User: The target is pyruvate kinase, and the sequence used is MLAIVDRLEEGYVVIELDGDMVDVPKKEVAGDVKAGDVVEKVDGIWRTNKEETKKRTAKIKQLMDEVWED

The starting minibinder is NKKIIKIIYLKILLKKVTYLIYIARAYLEYKMDEFKKKKKEAEKKKKGKKGKKGKFSQTAYLRYQIPNMKSILFLKKIKKILEKELEELEQ

The predicted pose of the binder on its target:
Amino acid sequence: MLAIVDRLEEGYVVIELDGDMVDVPKKEVAGDVKAGDVVEKVDGIWRTNKEETKKRTAKIKQLMDEVWED
Amino acid sequence: NKKIIKIIYLKILLKKVTYLIYIARAYLEYKMDEFKKKKKEAEKKKKGKKGKKGKFSQTAYLRYQIPNMKSILFLKKIKKILEKELEELEQ
Repeated sequence: MLAIVDRLEEGYVVIELDGDMVDVPKKEVAGDVKAGDVVEKVDGIWRTNKEETKKRTAKIKQLMDEVWED
Repeated sequence: NKKIIKIIYLKILLKKVTYLIYIARAYLEYKMDEFKKKKKEAEKKKKGKKGKKGKFSQTAYLRYQIPNMKSILFLKKIKKILEKELEELEQ
């Protein structure tokens, strides 16, 4: 049950879950969640999964580095 | 001579692939700059109340850009194959 945070708005957070954009009230999202984080729902609250976030960020960086590599 | 014709053909293909990589990188960079501008504009604008929602979406951007990056990497693999084949023929 992993989702990706698309952006934070006033009062709600937009997440991508299974390819769909879903608006989630901010009270259901941990206060330290940032755009681009991979999040999972734990006891009713969306929280950053730091390991999955690092993996996703590293993979995207790897692709970009390889694109420009000669 | 058949070998010479093949060498010329491979050199032409190699130039075309190299140009495609160059253009694809330029387009990728253009879309990255466009995304950065839209992100800054969305962060500076107060609340667009309505109408302006969805103008900026990080996940939609990446969903498009990741296949583009993979396509460039595929073209780079093709370029290496052509370089190797040309090198073998010219020895």

Every structure and binding outcome here is computed from a modeled interface, not measured.

Say we change the binder's R to Y at position 25 and M to F at position 32. Gain, loss, or no real change?

Expert: A large predicted loss. In the first helix, R25 hydrogen-bonds to the backbone of target V67 and E69, packs against V67 and W68, and forms a salt bridge with D70. M32 rests on target M64. The variant has no reliable pose. Tyrosine cannot replace the charge pairing, which may matter, but either mutation could be responsible.

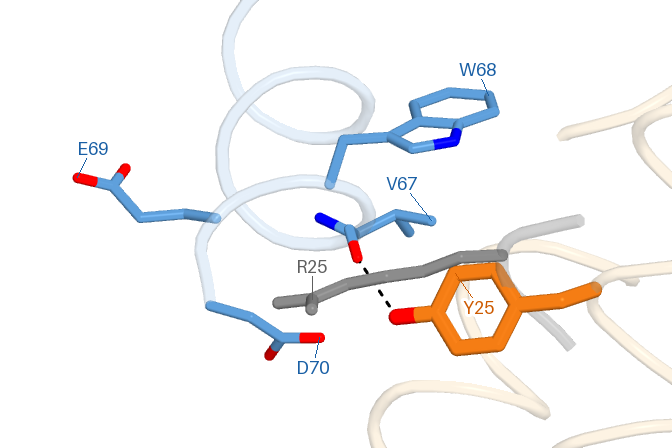
R to Y at position 25 near target V67, W68, E69 and D70, with the old side chain gray, the new one orange and target residues blue. Only one of the repeated predictions is pictured each time, with dashes for its possible hydrogen bonds; only those that persist from model to model count as bonds in the text.

User: Can G to V at position 54 and K to P at position 76 be regarded as beneficial?

Expert: No, they are predicted to be highly detrimental, with no dependable placement of the binder. Loop residue G54 has no steady contact, while K76 in the second helix hydrogen-bonds to the backbone of target E66 and E69. Proline cannot donate those bonds and may also distort the helix.

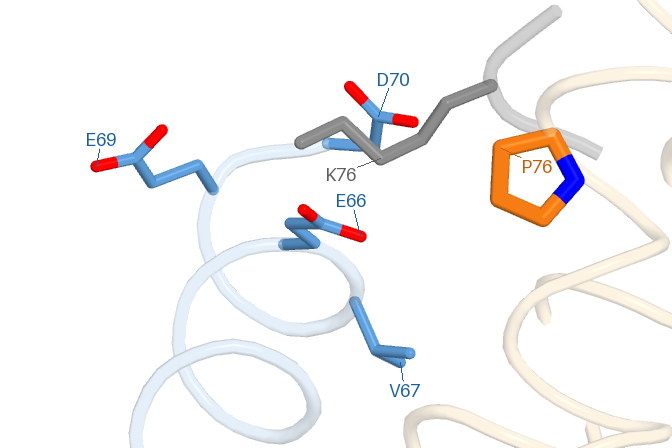
K to P at position 76, with target E66, V67, E69 and D70.

User: What's the verdict on M to Q at position 32 and K to R at position 79?

Expert: Favorable: stronger predicted binding, and this becomes the current lead. Q32 only grazes target M64, but R79 gains a salt bridge with target D70, where lysine has no lasting contact. Arginine's reach plausibly suits this acidic tail, though the two mutations are not separated.

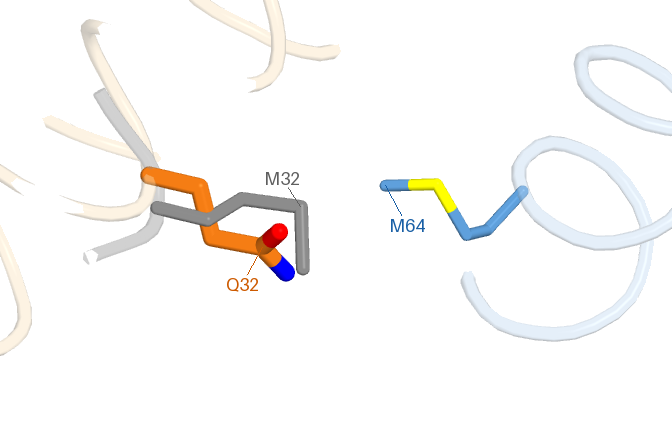
M to Q at position 32, with target M64.

User: Say we give that lead K to D at position 55, S to P at 57, T to S at 59 and R to E at 79. Gain or loss?

Expert: A large predicted loss. Binder S57 and T59 hydrogen-bond to D6 on a target strand, and T59 packs against I4, D6 and E16. Their replacements keep none of this, and binder Q58 loses its bonds to target D6 and G36. E79 gives up the salt bridge to target D70, while D55 merely brushes target A35. Both ends of the interface appear to suffer.

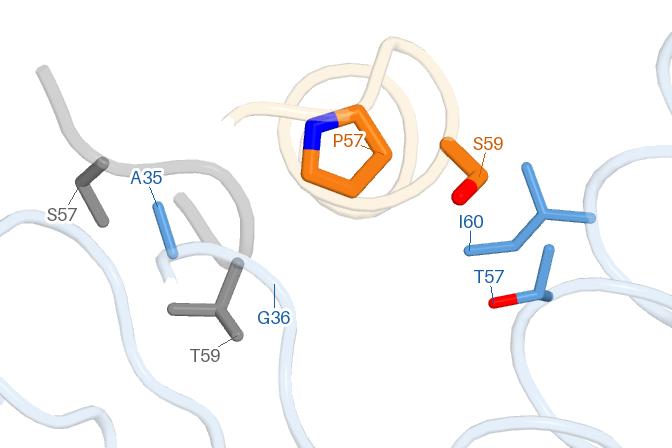
T to S at position 59 and S to P at 57, with the old binder laid onto the new pose near target A35, G36, T57 and I60.

User: Is T to R at position 59 with M to F at position 69 beneficial?

Expert: No, modeled binding is much weaker. F69 keeps methionine's contacts with target L63, M64 and V67. R59, however, leaves threonine's site for target G36, T53 and D37, forming a salt bridge with the last. The pose shifts, and binder S57 and Q58 lose bonds to target D6. Binder R63 pairs with D6 but also approaches the like-charged target R56. Arginine may be too long for threonine's site.

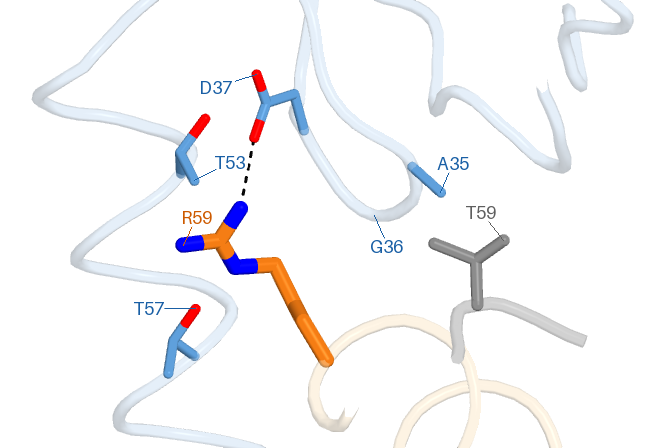
T to R at position 59, with the old binder laid onto the new pose near target A35, G36, D37, T53 and T57.

User: What's the verdict on E to I at position 29 and E to R at position 83?

Expert: Indifferent: no real predicted change, so the current lead stays. Glutamate and isoleucine at 29 both pack against target W68, suggesting that this contact needs no charge. Neither residue at 83 holds on to the target.

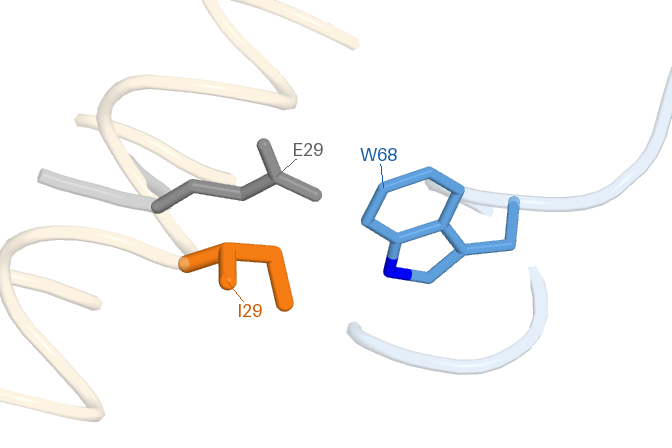
E to I at position 29, with target W68.

User: Suppose we introduce Q to Y at position 58 and A to V at position 60. Which way does binding go?

Expert: The prediction is a loss. At the start of the second helix, Q58 hydrogen-bonds to target D6 and G36, and A60 lightly touches target D6 and M21. Neither replacement makes steady contact, and binder T59 loses its packing on target I4. The extra bulk may keep this helix end from settling against the strand.

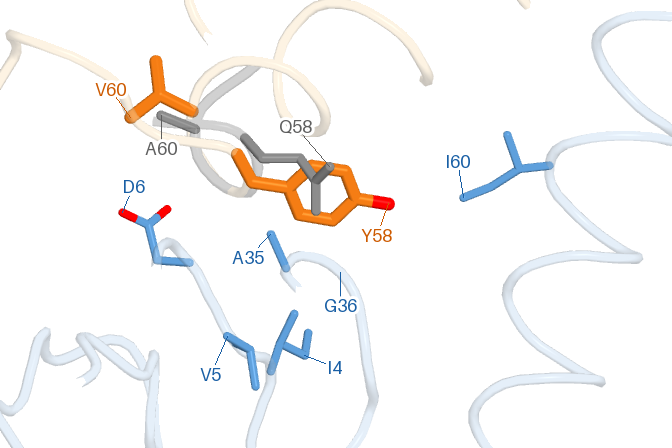
Q to Y at position 58 and A to V at 60, with target I4, V5, D6, A35, G36 and I60.

User: Do I to L at position 66 and K to L at position 70 help?

Expert: No, they are predicted to hurt badly. Binder I66 packs on target I60, and K70 on target L63. Afterward, binder L66 only skims L63, L70 has no steady contact, and M69 also loses L63. Binder R25 gains a bond to the backbone of target E69, apparently too little to compensate. Fit to the target helix seems to matter more than hydrophobicity alone.

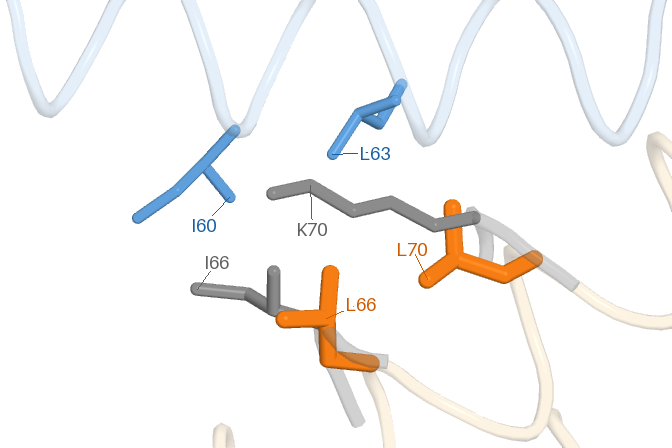
I to L at position 66 and K to L at 70, with target I60 and L63.

User: What's the verdict on K to P at position 55 and L to E at position 62?

Expert: Favorable: binding is predicted to strengthen, making this the current lead. E62 keeps leucine's packing on target I60 and adds a salt bridge with target R56, so glutamate suits this mixed surface. P55 makes no steady contact, but may shape the loop: binder F56 now packs on target R7 and A35. Binder Q58 trades its bond to target G36 for a backbone-to-backbone bond with D6. Either mutation could contribute.

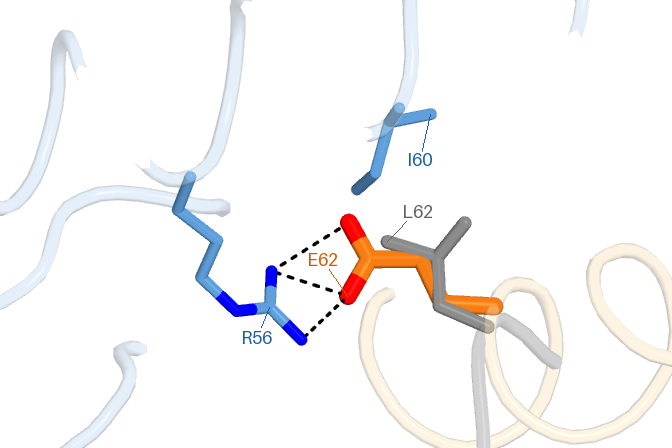
L to E at position 62, with target R56 and I60.

User: Say we make K to E at position 47, E to Q at 62, I to V at 66 and I to L at 72. Gain or loss?

Expert: A large predicted loss, with no trustworthy pose. Glutamine at 62 cannot form the salt bridge to target R56, and leucine reshapes position 72, which packs on target V67. Binder K47 only brushes target E10, as I66 does target I60 and L63. The missing charge is one possible cause among several.

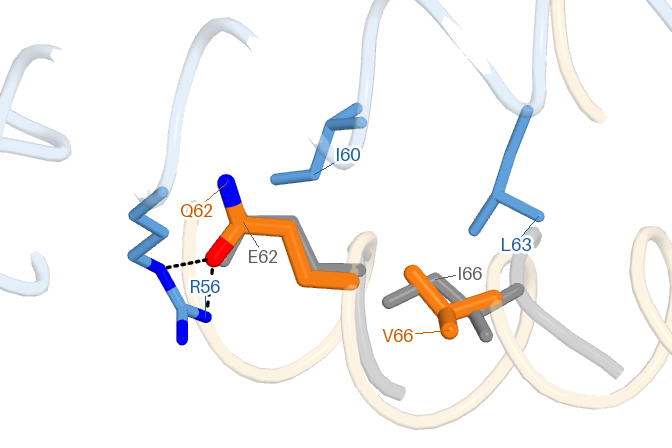
E to Q at position 62 and I to V at 66, with target R56, I60 and L63.

User: Are K to N at position 47, K to H at 52, S to L at 57 and Q to Y at 58 beneficial?

Expert: No, predicted binding falls sharply. N47 grazes target E9 instead of E10, and H52 gains contacts with target M21, V22 and D23. L57 lacks serine's hydroxyl but bonds to target D6 through its backbone and packs on R7, which binder F56 loses. Y58 keeps most of glutamine's contacts, except the backbone-to-backbone bond with D6. These changes do not readily explain so large a drop.

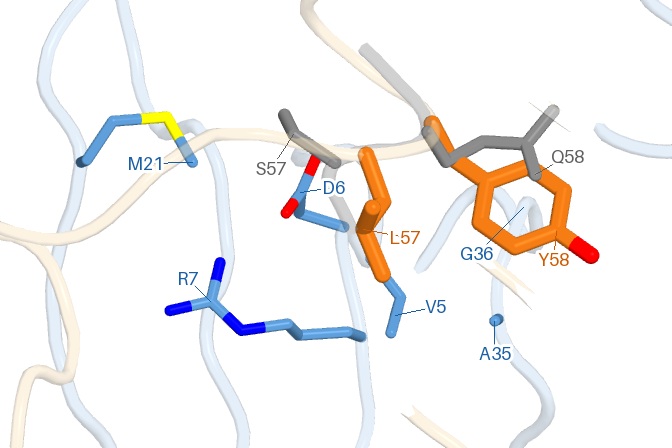
Q to Y at position 58 and S to L at 57, with target V5, D6, R7, M21, A35 and G36.

User: What's the verdict on F to K at position 56 and M to L at position 69?

Expert: Unfavorable: much weaker predicted binding. K56 loses phenylalanine's packing on target R7 and A35, perhaps repelled by the arginine. L69 still meets target L63, M64 and V67, and binder K76 adds contact with V67. The loop mutation is the more visible suspect, though leucine could fit less well.

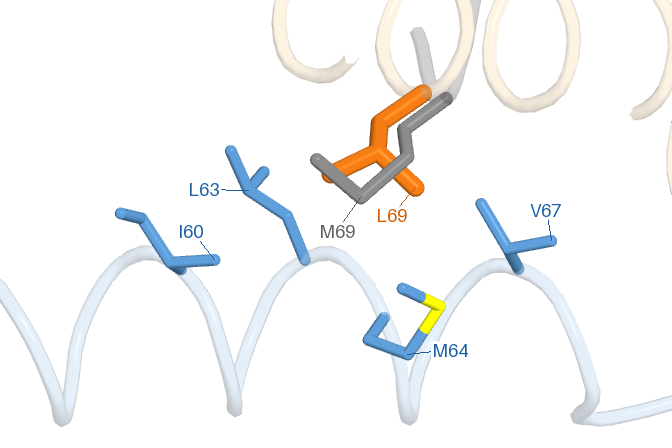
M to L at position 69, with target I60, L63, M64 and V67.

User: What happens if we engineer G to D at position 54 and Q to R at position 58?

Expert: A large loss is predicted. D54 packs on target R7, which glycine only grazes. But of glutamine's contacts with target D6, A35 and G36, R58 keeps only G36. Binder F56 loses target R7 and A35, and T59 loses target E16. Despite its opposite charge, arginine does not pair with D6, suggesting that geometry matters more here.

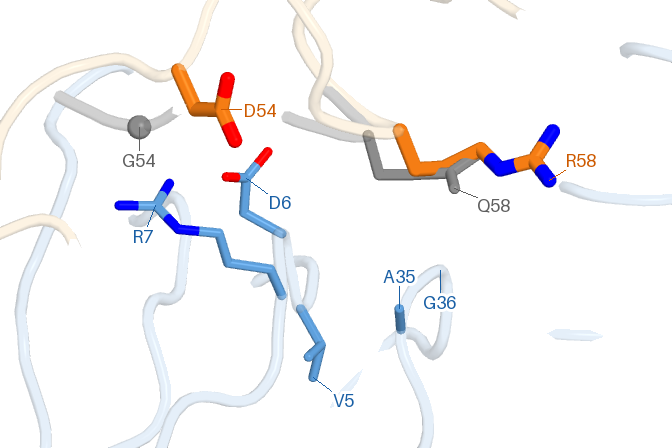
Q to R at position 58 and G to D at 54, with target V5, D6, R7, A35 and G36.

User: Can R to Y at position 25, K to E at 50, G to N at 51 and K to H at 76 be counted as helpful?

Expert: No, they are strongly detrimental in the model, which cannot place the binder with confidence. Loop residues K50 and G51 offer little beyond G51 brushing target Y12. R25 and K76, by contrast, hold the target's tail from E66 to D70. Replacing both long, positive side chains probably loosens that grip.

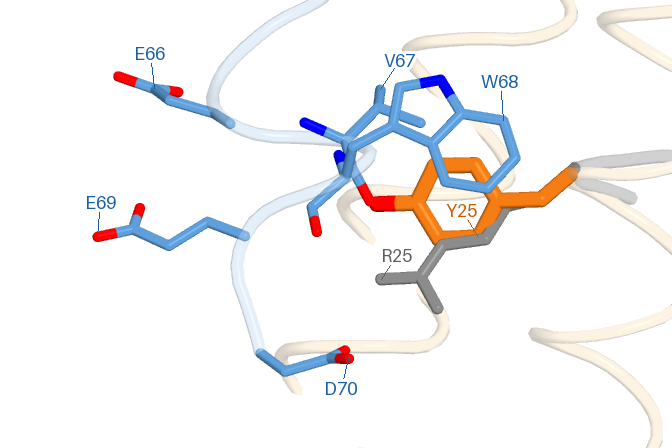
R to Y at position 25, with the variant laid onto the earlier design's pose near target E66, V67, W68, E69 and D70.

User: What's the verdict on E to I at position 29, F to V at 56, T to V at 59 and K to L at 70?

Expert: Favorable: stronger predicted binding, and all four pass into the current lead. V59 loses threonine's side-chain bond to target D6 but keeps the backbone bond and the packing on I4, D6 and E16, and adds M21. A compact, branched shape seems more important there than a hydroxyl. I29 still packs on target W68, and L70 newly grazes target L63. V56 only skims target D6 and R7, so phenylalanine is evidently dispensable in this combination. No single mutation can take the credit.

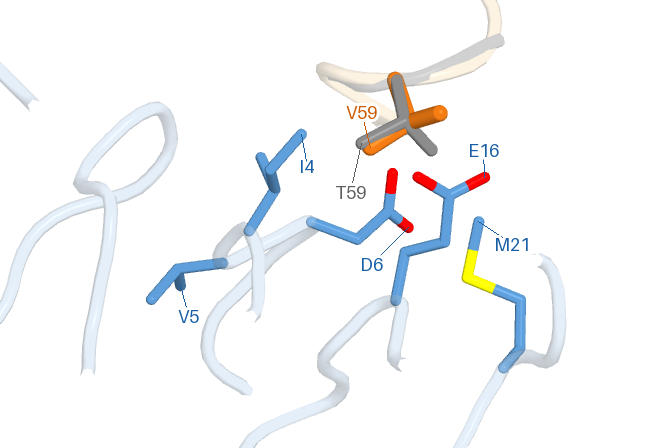
T to V at position 59, with target I4, V5, D6, E16 and M21.

User: Say we add Q to K at position 58 and E to N at position 87. Gain, loss, or no change?

Expert: A large predicted loss. Position 87 has no steady contact either way. K58 barely reaches target D6, giving up glutamine's hydrogen bonds and packing. Binder V59 also loses its bond to D6 and its contacts with target E16 and M21, while I66 gains target L63. Lysine probably unseats the start of the helix.

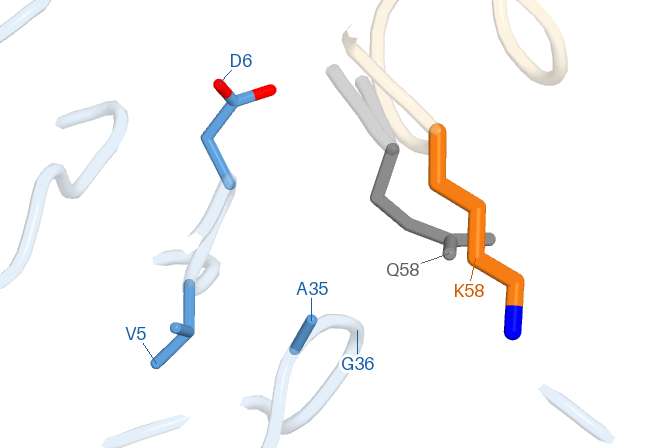
Q to K at position 58, with target V5, D6, A35 and G36.

User: Which design is best overall, and what does this target want?

Expert: The best combines Q32 and R79, then P55 and E62, then I29, V56, V59 and L70. It is predicted to bind far better than the start, with a confidently modeled interface.

Its sequence is NKKIIKIIYLKILLKKVTYLIYIARAYLIYKQDEFKKKKKEAEKKKKGKKGKKGPVSQVAYERYQIPNMLSILFLKKIRKILEKELEELEQ

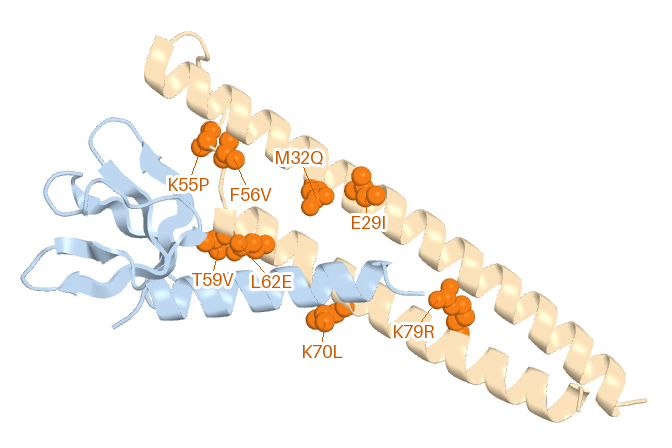
The whole final complex, with the target pale blue, the binder pale orange and side chains that differ from the start as orange spheres.

The predictions favor a binder that holds three regions, although mutations always come in groups, so individual preferences are inferred. Around target D6, they favor S57 as a hydrogen-bond partner, Q58 and a compact branched residue at 59 making backbone bonds, and R63 pairing with target E16. Every variant with tyrosine, arginine or lysine at 58, or serine or arginine at 59, fares worse.

Along the target helix, they favor an acidic E62 beside target R56 and I60, with binder L28, I29, M69, I72 and L73 covering the hydrophobic surface of target L63, M64, V67 and W68. At the acidic tail, they favor long, positive side chains: R25 and R79 for target D70, and K76 for the backbone of target E66 and E69. They argue against removing those charges, putting proline at 76, or adding new contacts at the expense of the backbone bonds to target D6.